Designing a nanobody against SecB

How can one binder satisfy an exposed strand edge, charged side chains and aromatic rings at once? This site on the preprotein translocase subunit SecB from Eubacteriales presents all of them, and any polar group buried there needs a partner to replace the water it loses.

The target sequence is: MIDLEKTMVREIKYVNKLGDNATINLESSIKYDSNYNKKEQQSLGKVFLKVGDEDGKKDFYLSIEFHGVFHVDEDLEADVVSNETYKLLYPHLQAYVSSVTALSGIPPLRLPSFQ

The starting nanobody is: QVQLQESGGGLVQAGGSLRLSCAASGGNFFLPVMGWFRQAPGKEREFVAASRWNGGKTYYADSVRGRFTISRDNAKNTVYLEMNSLKPEDTAVYYCAADKWVNTNGFTITDETFWGQGTQVTVSS

Structure prediction before any mutation:
């Protein structure tokens, strides 16, 4: 059993300089780090998301470092824990991004599956 | 640190087949994307194929689509490239690559990309 106990946004950078009728294609990339402590039955998952171009050539940029703390009460291998915790954490990141972009006055950004 | 070791290269006649393997080692890395690039003499390194972890999407360069098949054994942290109907134009050093970053467009090289040493594939006419 793997339970998500806590989520936390550690850092967010957001720039929205899009014009009223802008149409853009945004590249997105994601990195996931999982630190599993089998003895303590705990895993820390870190999702790093980048949308757009941080170098300022684009009128839109979003970057997030998003954490999840998990309880792991099974005897699992680290790569299994990494994959399962990512699956549990990712929908929370999707919801957060959708909310942040919607509140900034644009249609909610729906992150694709990166599986 | 992640280390990538290729094997399976060699000399083969046109129309023949080869299977490349790349094993990842060196820690508890979640490697969401692994793939293959190649570099012919005097050319830039070019994308060949990529596979996402856990049975995810596969991607192929147009020049190899239908002839090459990428597969992945997550239990062994190993990616395979089955190359069929080989052509002299496929002659190159083939590099295994892996990255913790997953891009919506497949495999994008980053400063964090891990590279193997390369294995030579030579296709004689």
């Amino acid at each position: 059993m793997i339970d998500l106990e806590k989520t936390m946004v550690r850092e967010i950078k957001y720039v929205n300089k899009l014009g009223d009728n802008a149409t853009i294609n945004l590249e997105s990339s994601i990195k996931y780090d999982s630190n599993y402590n089998k003895k303590e039955q705990q895993s820390l998952g870190k999702v790093f998301l980048k949308v757009g171009d941080e170098d300022g050539k684009k009128d839109f940029y979003l970057s997030i470092e998003f954490h999840g703390v998990f309880h792991v009460d099974e005897d699992l291998e680290a790569d299994v824990v990494s994959n399962e915790t990512y699956k549990l954490l990712y929908p929370h990141l999707q919801a957060y991004v959708s909310s942040v972009t919607a509140l900034s006055g644009i249609p909610p950004l729906r992150l694709p599956s990166f599986q | 640190q992640v280390q990538l070791q290729e094997s399976g290269g060699g000399l083969v006649q046109a129309g023949g087949s080869l299977r490349l393997s790349c094993a990842a080692s060196g820690g508890n890395f979640f490697l969401p994307v692994m793939g293959w690039f190649r570099q012919a003499p005097g050319k830039e390194r070019e994308f060949v194929a990529a596979s996402r972890w856990n049975g995810g999407k596969t991607y192929y360069a147009d020049s190899v689509r239908g002839r090459f098949t990428i597969s992945r054994d997550n239990a062994k942290n190993t990616v395979y490239l089955e190359m069929n109907s080989l052509k002299p134009e496929d002659t190159a050093v083939y590099y295994c690559a892996a990255d913790k970053w997953v891009n919506t467009n497949g495999f994008t090289i980053t400063d964090e990309t891990f590279w193997g040493q390369g294995t030579q594939v030579t296709v004689s006419s």

Numbering is sequential along each chain, with no antibody scheme. All complexes here are modelled, so both structures and binding outcomes are predictions rather than measurements.

At the start, the binder's CDR3 loop pairs its backbone with target S28 and I30, while CDR1 and CDR2 touch nearby residues. Every change is made to the binder, on the best design so far, called the current lead.

Q: Is it correct to say that the W53K, V102M, T108R design outperforms the starting nanobody?

A: Correct; it is predicted to bind better and becomes the current lead. In CDR3, M102 keeps the backbone hydrogen bond to target I30 and adds packing against it, while R108 makes a new salt bridge with target E27. These gains may outweigh CDR2's fading contact with target N83.

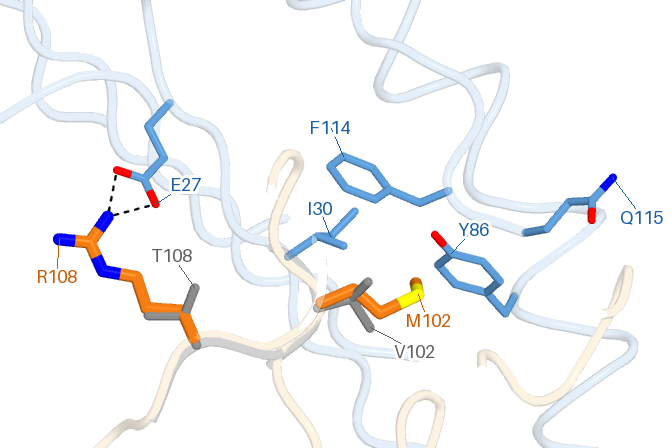
V102M and T108R near target E27, I30 and F114, with old side chains gray, new ones orange and target residues blue. Here and below, any dashes link polar atoms that lie close in one sampled model; the text counts only contacts that most of the models share.

Q: What are N54V and E112S likely to do to binding?

A: Likely diminish it, so the current lead stays. Binder V54 still rests against target Q115, but uncharged S112 in CDR3 loses the salt bridge to target K31, a plausible cause of the predicted drop.

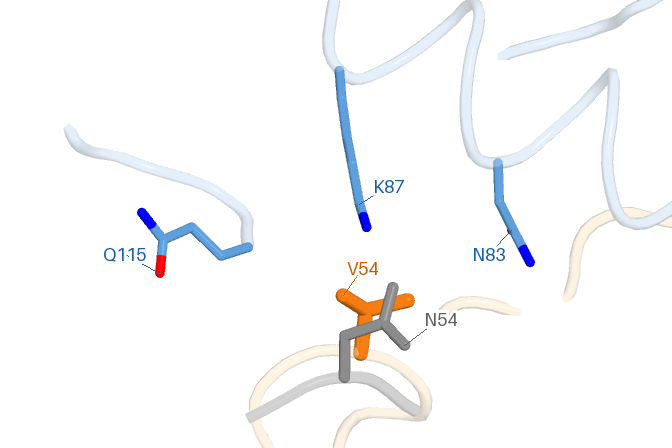
N54V near target N83, K87 and Q115.

Q: What do R52L and N54F do to the interaction?

A: They tighten the modelled interaction, and both are carried forward. In CDR2, position 52 only grazes the target before and after. F54, however, reaches beyond target Q115 to helix residues N83, Y86 and K87, a surface that seems to suit a broad ring. Binder G55 also gains a backbone hydrogen bond with target Q115.

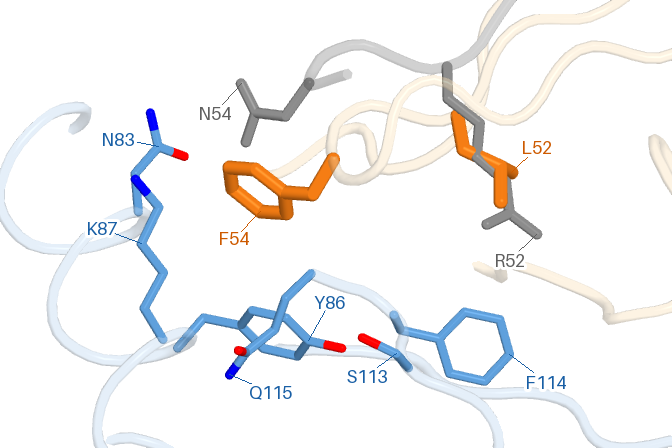
N54F and R52L near target N83, Y86, K87 and F114.

Q: Are F30I and G55A likely to strengthen binding?

A: No, they are predicted to weaken it. In CDR1, isoleucine gives up the ring's contacts with target Y32 and Y86. Binder A55 touches target Q115 but loses the backbone bond, perhaps because that geometry needs glycine's flexibility.

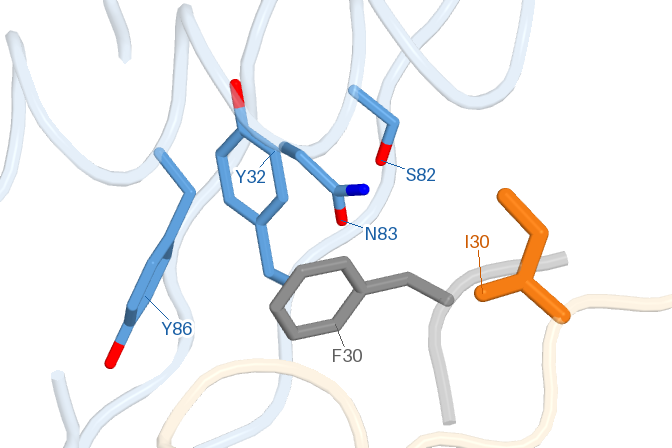
F30I near target Y32, S82 and Y86.

Q: How does the G55S, N103S design bind compared with the current lead?

A: It is expected to bind more weakly. Replacing binder G55 again removes the backbone bond to target Q115. In CDR3, the shorter S103 still hydrogen-bonds to target E27, but loses its packing there and its bond to target S29.

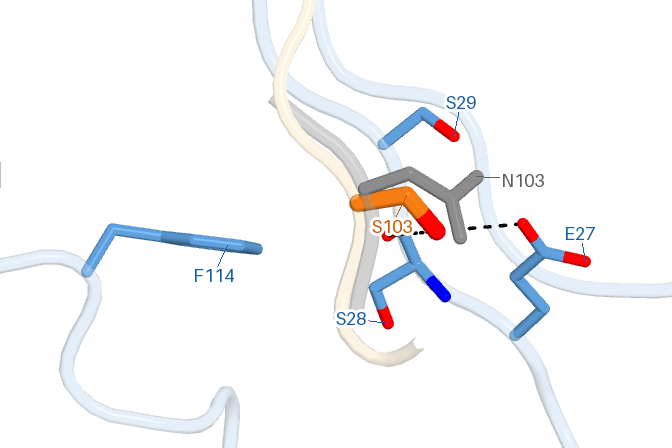
N103S near target E27 and S29.

Q: Is it correct to say that the F30Y, E112D design outperforms the current lead?

A: Incorrect; its predicted binding is far worse. Binder Y30 keeps target Y32 but trades Y86 for S82. Binder D112 retains its charge yet seems too short to reach target K31. The unchanged binder F54 also loses target K87 and Q115.

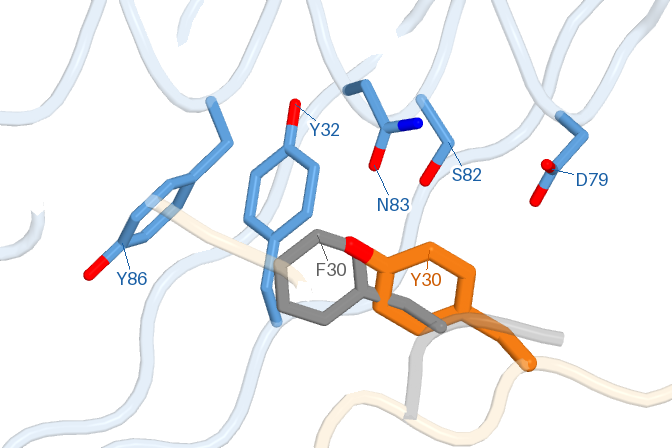
F30Y near target Y32, S82 and Y86.

Q: What are F54Y, K100G and T104I likely to do to binding?

A: They are predicted to diminish it greatly. Binder Y54 hydrogen-bonds to target N83 but leaves K87 and Q115. In CDR3, G100 has no side chain to lay against target K31, and I104 lacks the hydroxyl that bonds to the backbone of target S28. Any of these losses could contribute.

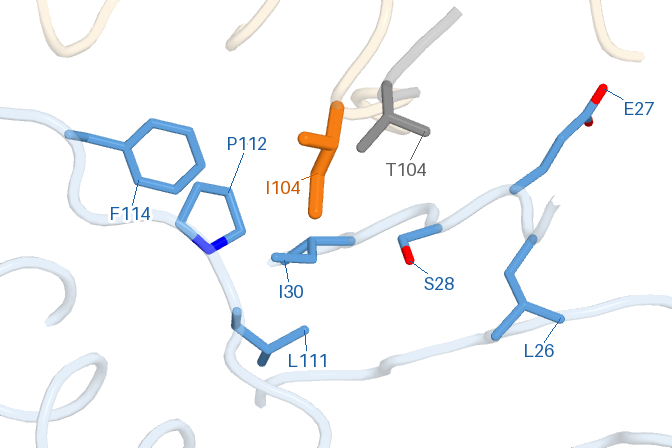
T104I near target S28, P112 and F114.

Q: What do F30R and W101I do to the interaction?

A: They loosen the modelled interaction sharply, leaving no reliable placement for the binder. In the current lead, W101 of CDR3 spreads across target S29, I30, K31, F48 and K50. Removing that ring together with binder F30 probably sacrifices too much packing.

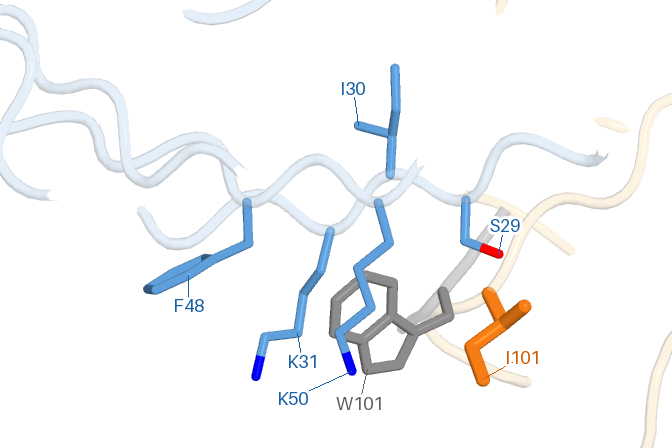
W101I laid onto the earlier design's pose, near target K31, F48 and K50.

Q: Are F54L and N105T likely to strengthen binding?

A: No, weaker binding is expected. Binder L54 holds the helix contacts but misses target Q115, and the neighbouring G55 loses its backbone bond. In CDR3, T105 touches target E27 just as asparagine does, so the visible losses lie in CDR2.

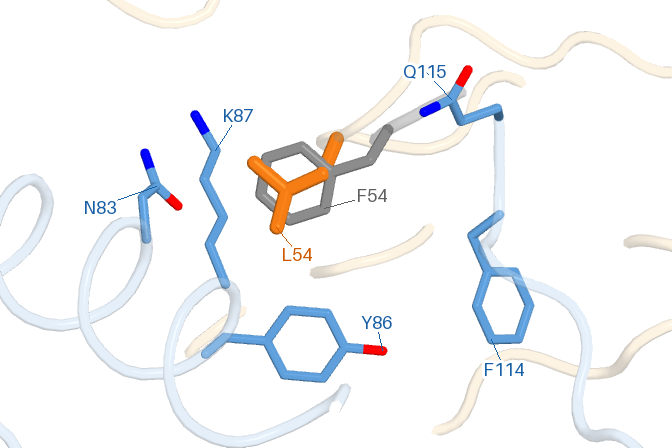
F54L near target N83, Y86, K87 and Q115.

Q: How does the F54W, K100V, R108F design bind compared with the current lead?

A: It is predicted to bind far more weakly, and its pose is uncertain. Tryptophan may crowd the target helix, valine offers less reach toward target K31, and phenylalanine cannot form a salt bridge with target E27.

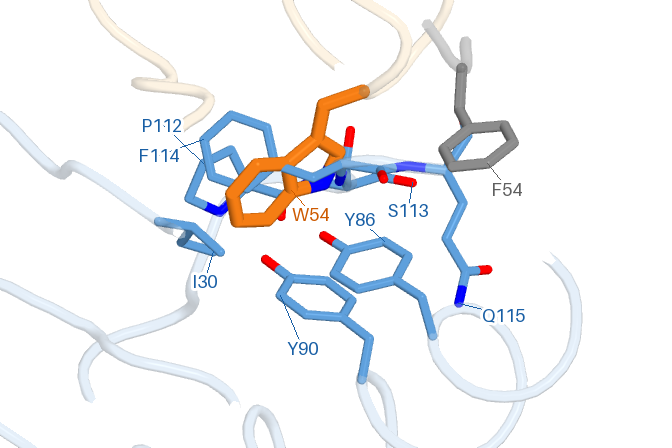
F54W laid onto the earlier design's pose, near target Y86, Y90 and F114.

Q: Is it correct to say that the F30I, M102Y design outperforms the current lead?

A: Incorrect; it falls far short in the prediction. Binder Y102 gains a hydrogen bond to target Y86, but binder I30 loses contact with that residue. Binder F54 and T104 shed packing too, suggesting that the pair of changes unsettles the wider fit.

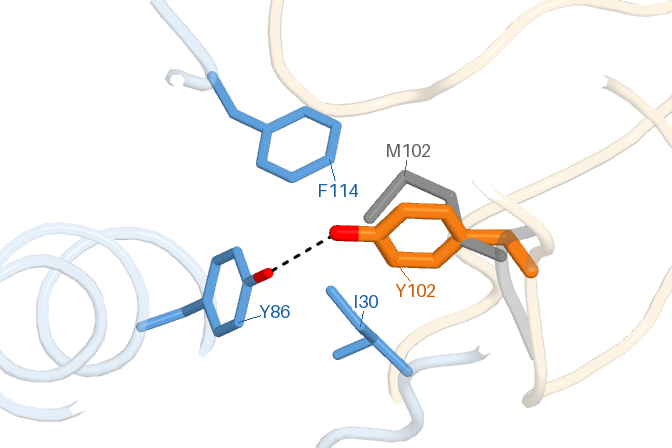
M102Y near target I30, Y86 and F114.

Q: What are F54N and M102V likely to do to binding?

A: A steep decline is predicted, with no dependable pose. Both changes restore starting residues, and the smaller side chains presumably cover less of the target, including the helix where the binder's F54 ring sits.

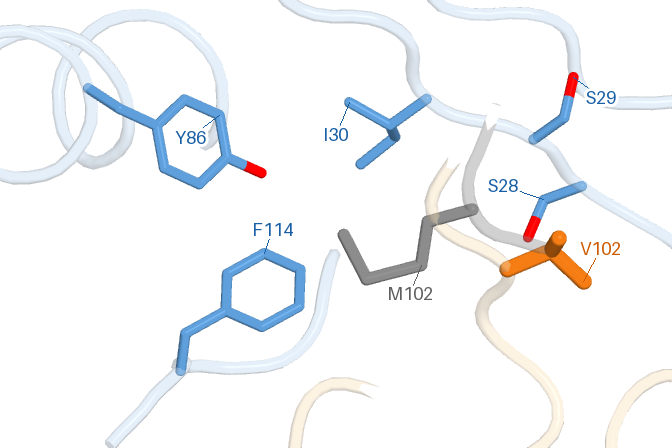
M102V near target I30, Y86 and F114.

Q: What do T104S and R108G do to the interaction?

A: They greatly loosen the computed interaction. Binder S104 preserves the hydrogen bonds to target S28 but, lacking threonine's methyl group, no longer meets target F114. Binder G108 forfeits the salt bridge to target E27, and binder G55 loses its backbone bond.

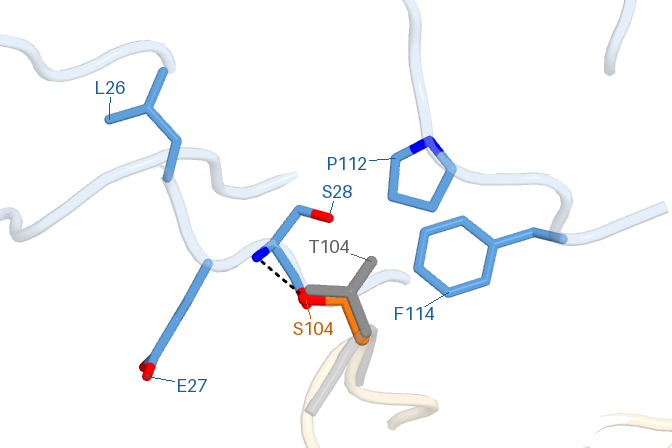
T104S near target S28, P112 and F114.

Q: Are G55F, K100L and N103D likely to strengthen binding?

A: No, they are expected to weaken it severely. The complex is too uncertain to read contacts from, but F55 may strain CDR2, and binder D103 would put a negative charge beside target E27.

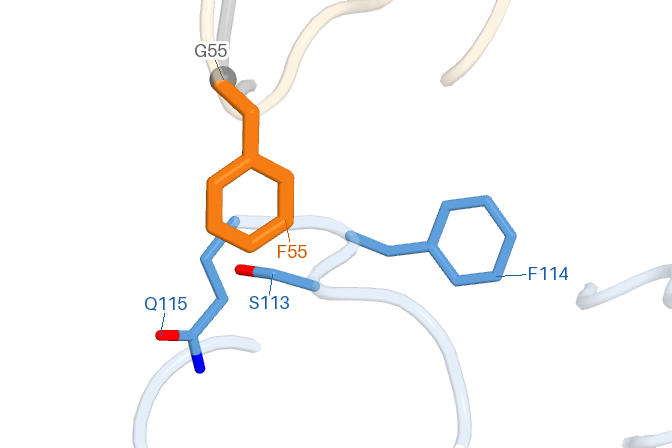
G55F laid onto the earlier design's pose, near target S113, F114 and Q115.

Q: How does the F30W, N103Q design bind compared with the current lead?

A: It binds more weakly in the model. Binder W30 retains target Y32 and Y86, whereas the longer Q103 loses the hydrogen bonds to target E27 and S29. Binder R108 loses its salt bridge as well, hinting that this polar patch depends on exact spacing.

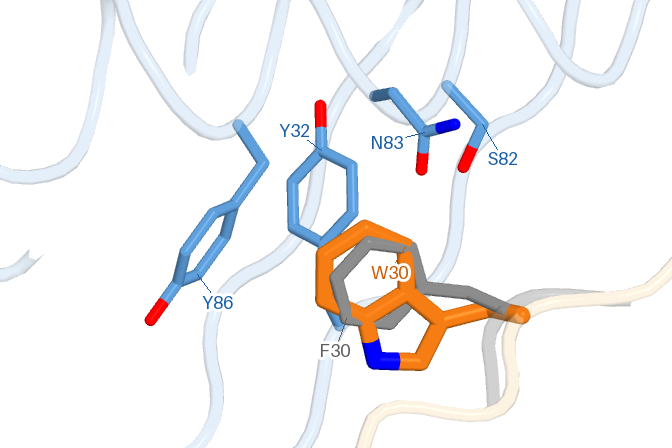
F30W near target Y32 and Y86.

Q: Is it correct to say that the F30N, F54L, N103L design outperforms the current lead?

A: Incorrect; it is predicted to do far worse, and no trustworthy pose emerges. Likely costs include removing the rings that meet target Y86 and placing leucine where asparagine hydrogen-bonds to target E27 and S29.

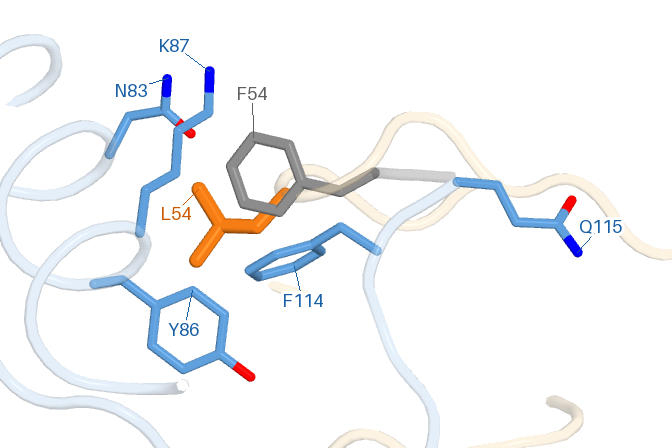
F54L near target N83, Y86 and K87.

Q: What are P32G and K100R likely to do to binding?

A: They are predicted to enhance it, and this design becomes the current lead. Binder R100 stays against target K31 and forms a salt bridge with target D33. That apparently offsets the like charge of K31 and the loss of its bridge to binder E112. Binder position 32 in CDR1 makes no lasting contact either way, so contacts cannot explain any part it plays.

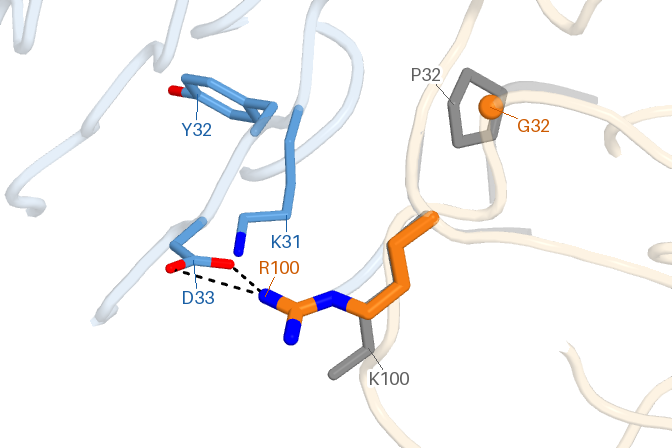
K100R and P32G near target K31, Y32 and D33.

Q: What do F54L and R100G do to the interaction?

A: They loosen it greatly in the model. Binder G100 gives up the bridge to target D33, while binder L54 contacts target Y86 and F114 but leaves N83, K87 and Q115. Binder E112 regains target K31, evidently without making up the difference.

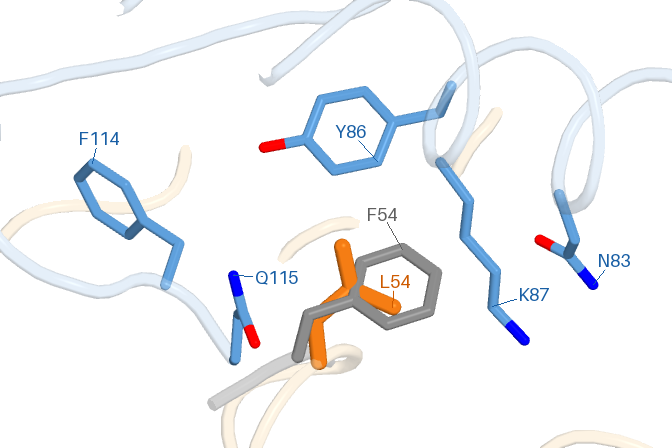
F54L near target Y86, F114 and Q115.

Q: Are K53R, F54I and E112D likely to strengthen binding?

A: No, the prediction is weaker binding. In the current lead, K53 hydrogen-bonds to target N83, whereas R53 only brushes target D79. Binder I54 gains target F114 but loses N83, K87 and Q115. Binder position 112 has no stable contact before or after.

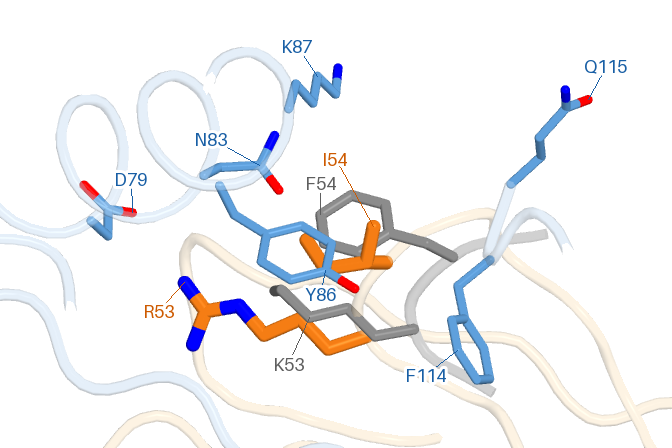
F54I and K53R near target D79, N83 and Y86.

The best design overall carries P32G, R52L, W53K, N54F, K100R, V102M and T108R, and is predicted to bind far better than the start.

Its sequence is: QVQLQESGGGLVQAGGSLRLSCAASGGNFFLGVMGWFRQAPGKEREFVAASLKFGGKTYYADSVRGRFTISRDNAKNTVYLEMNSLKPEDTAVYYCAADRWMNTNGFRITDETFWGQGTQVTVSS

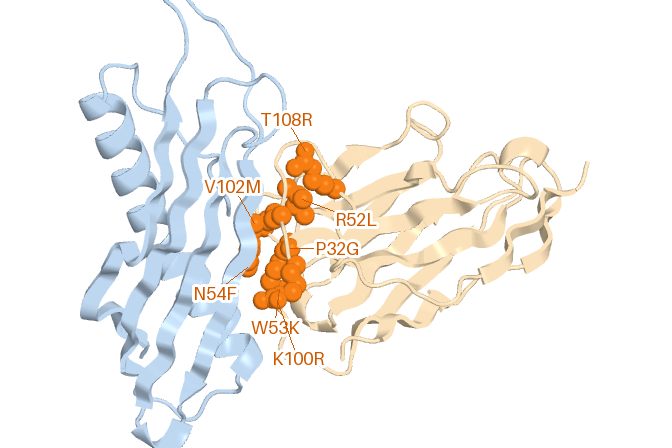
The final complex, with the target pale blue, the binder pale orange and side chains that differ from the start as orange spheres.

The predictions favor a binder whose CDR3 pairs with the target strand at S28 and I30, using methionine at binder position 102 and threonine, with both hydroxyl and methyl, at 104. Around these, they favor a broad ring at 101, a short hydrogen-bonding amide at 103 and arginine at 100, facing target D33. Arginine at binder position 108 bridges to target E27 in earlier leads, although that contact is not steady in the final model.

Beside the target helix, the favored binder residues are phenylalanine at 30 and 54, both against target Y86, with lysine at 53 and glycine at 55. The predictions argue against replacing those rings, even with other aromatics, adding a side chain at 55, or stripping the charge from 100 or 108. Because every design combines changes, each single-position preference remains an inference.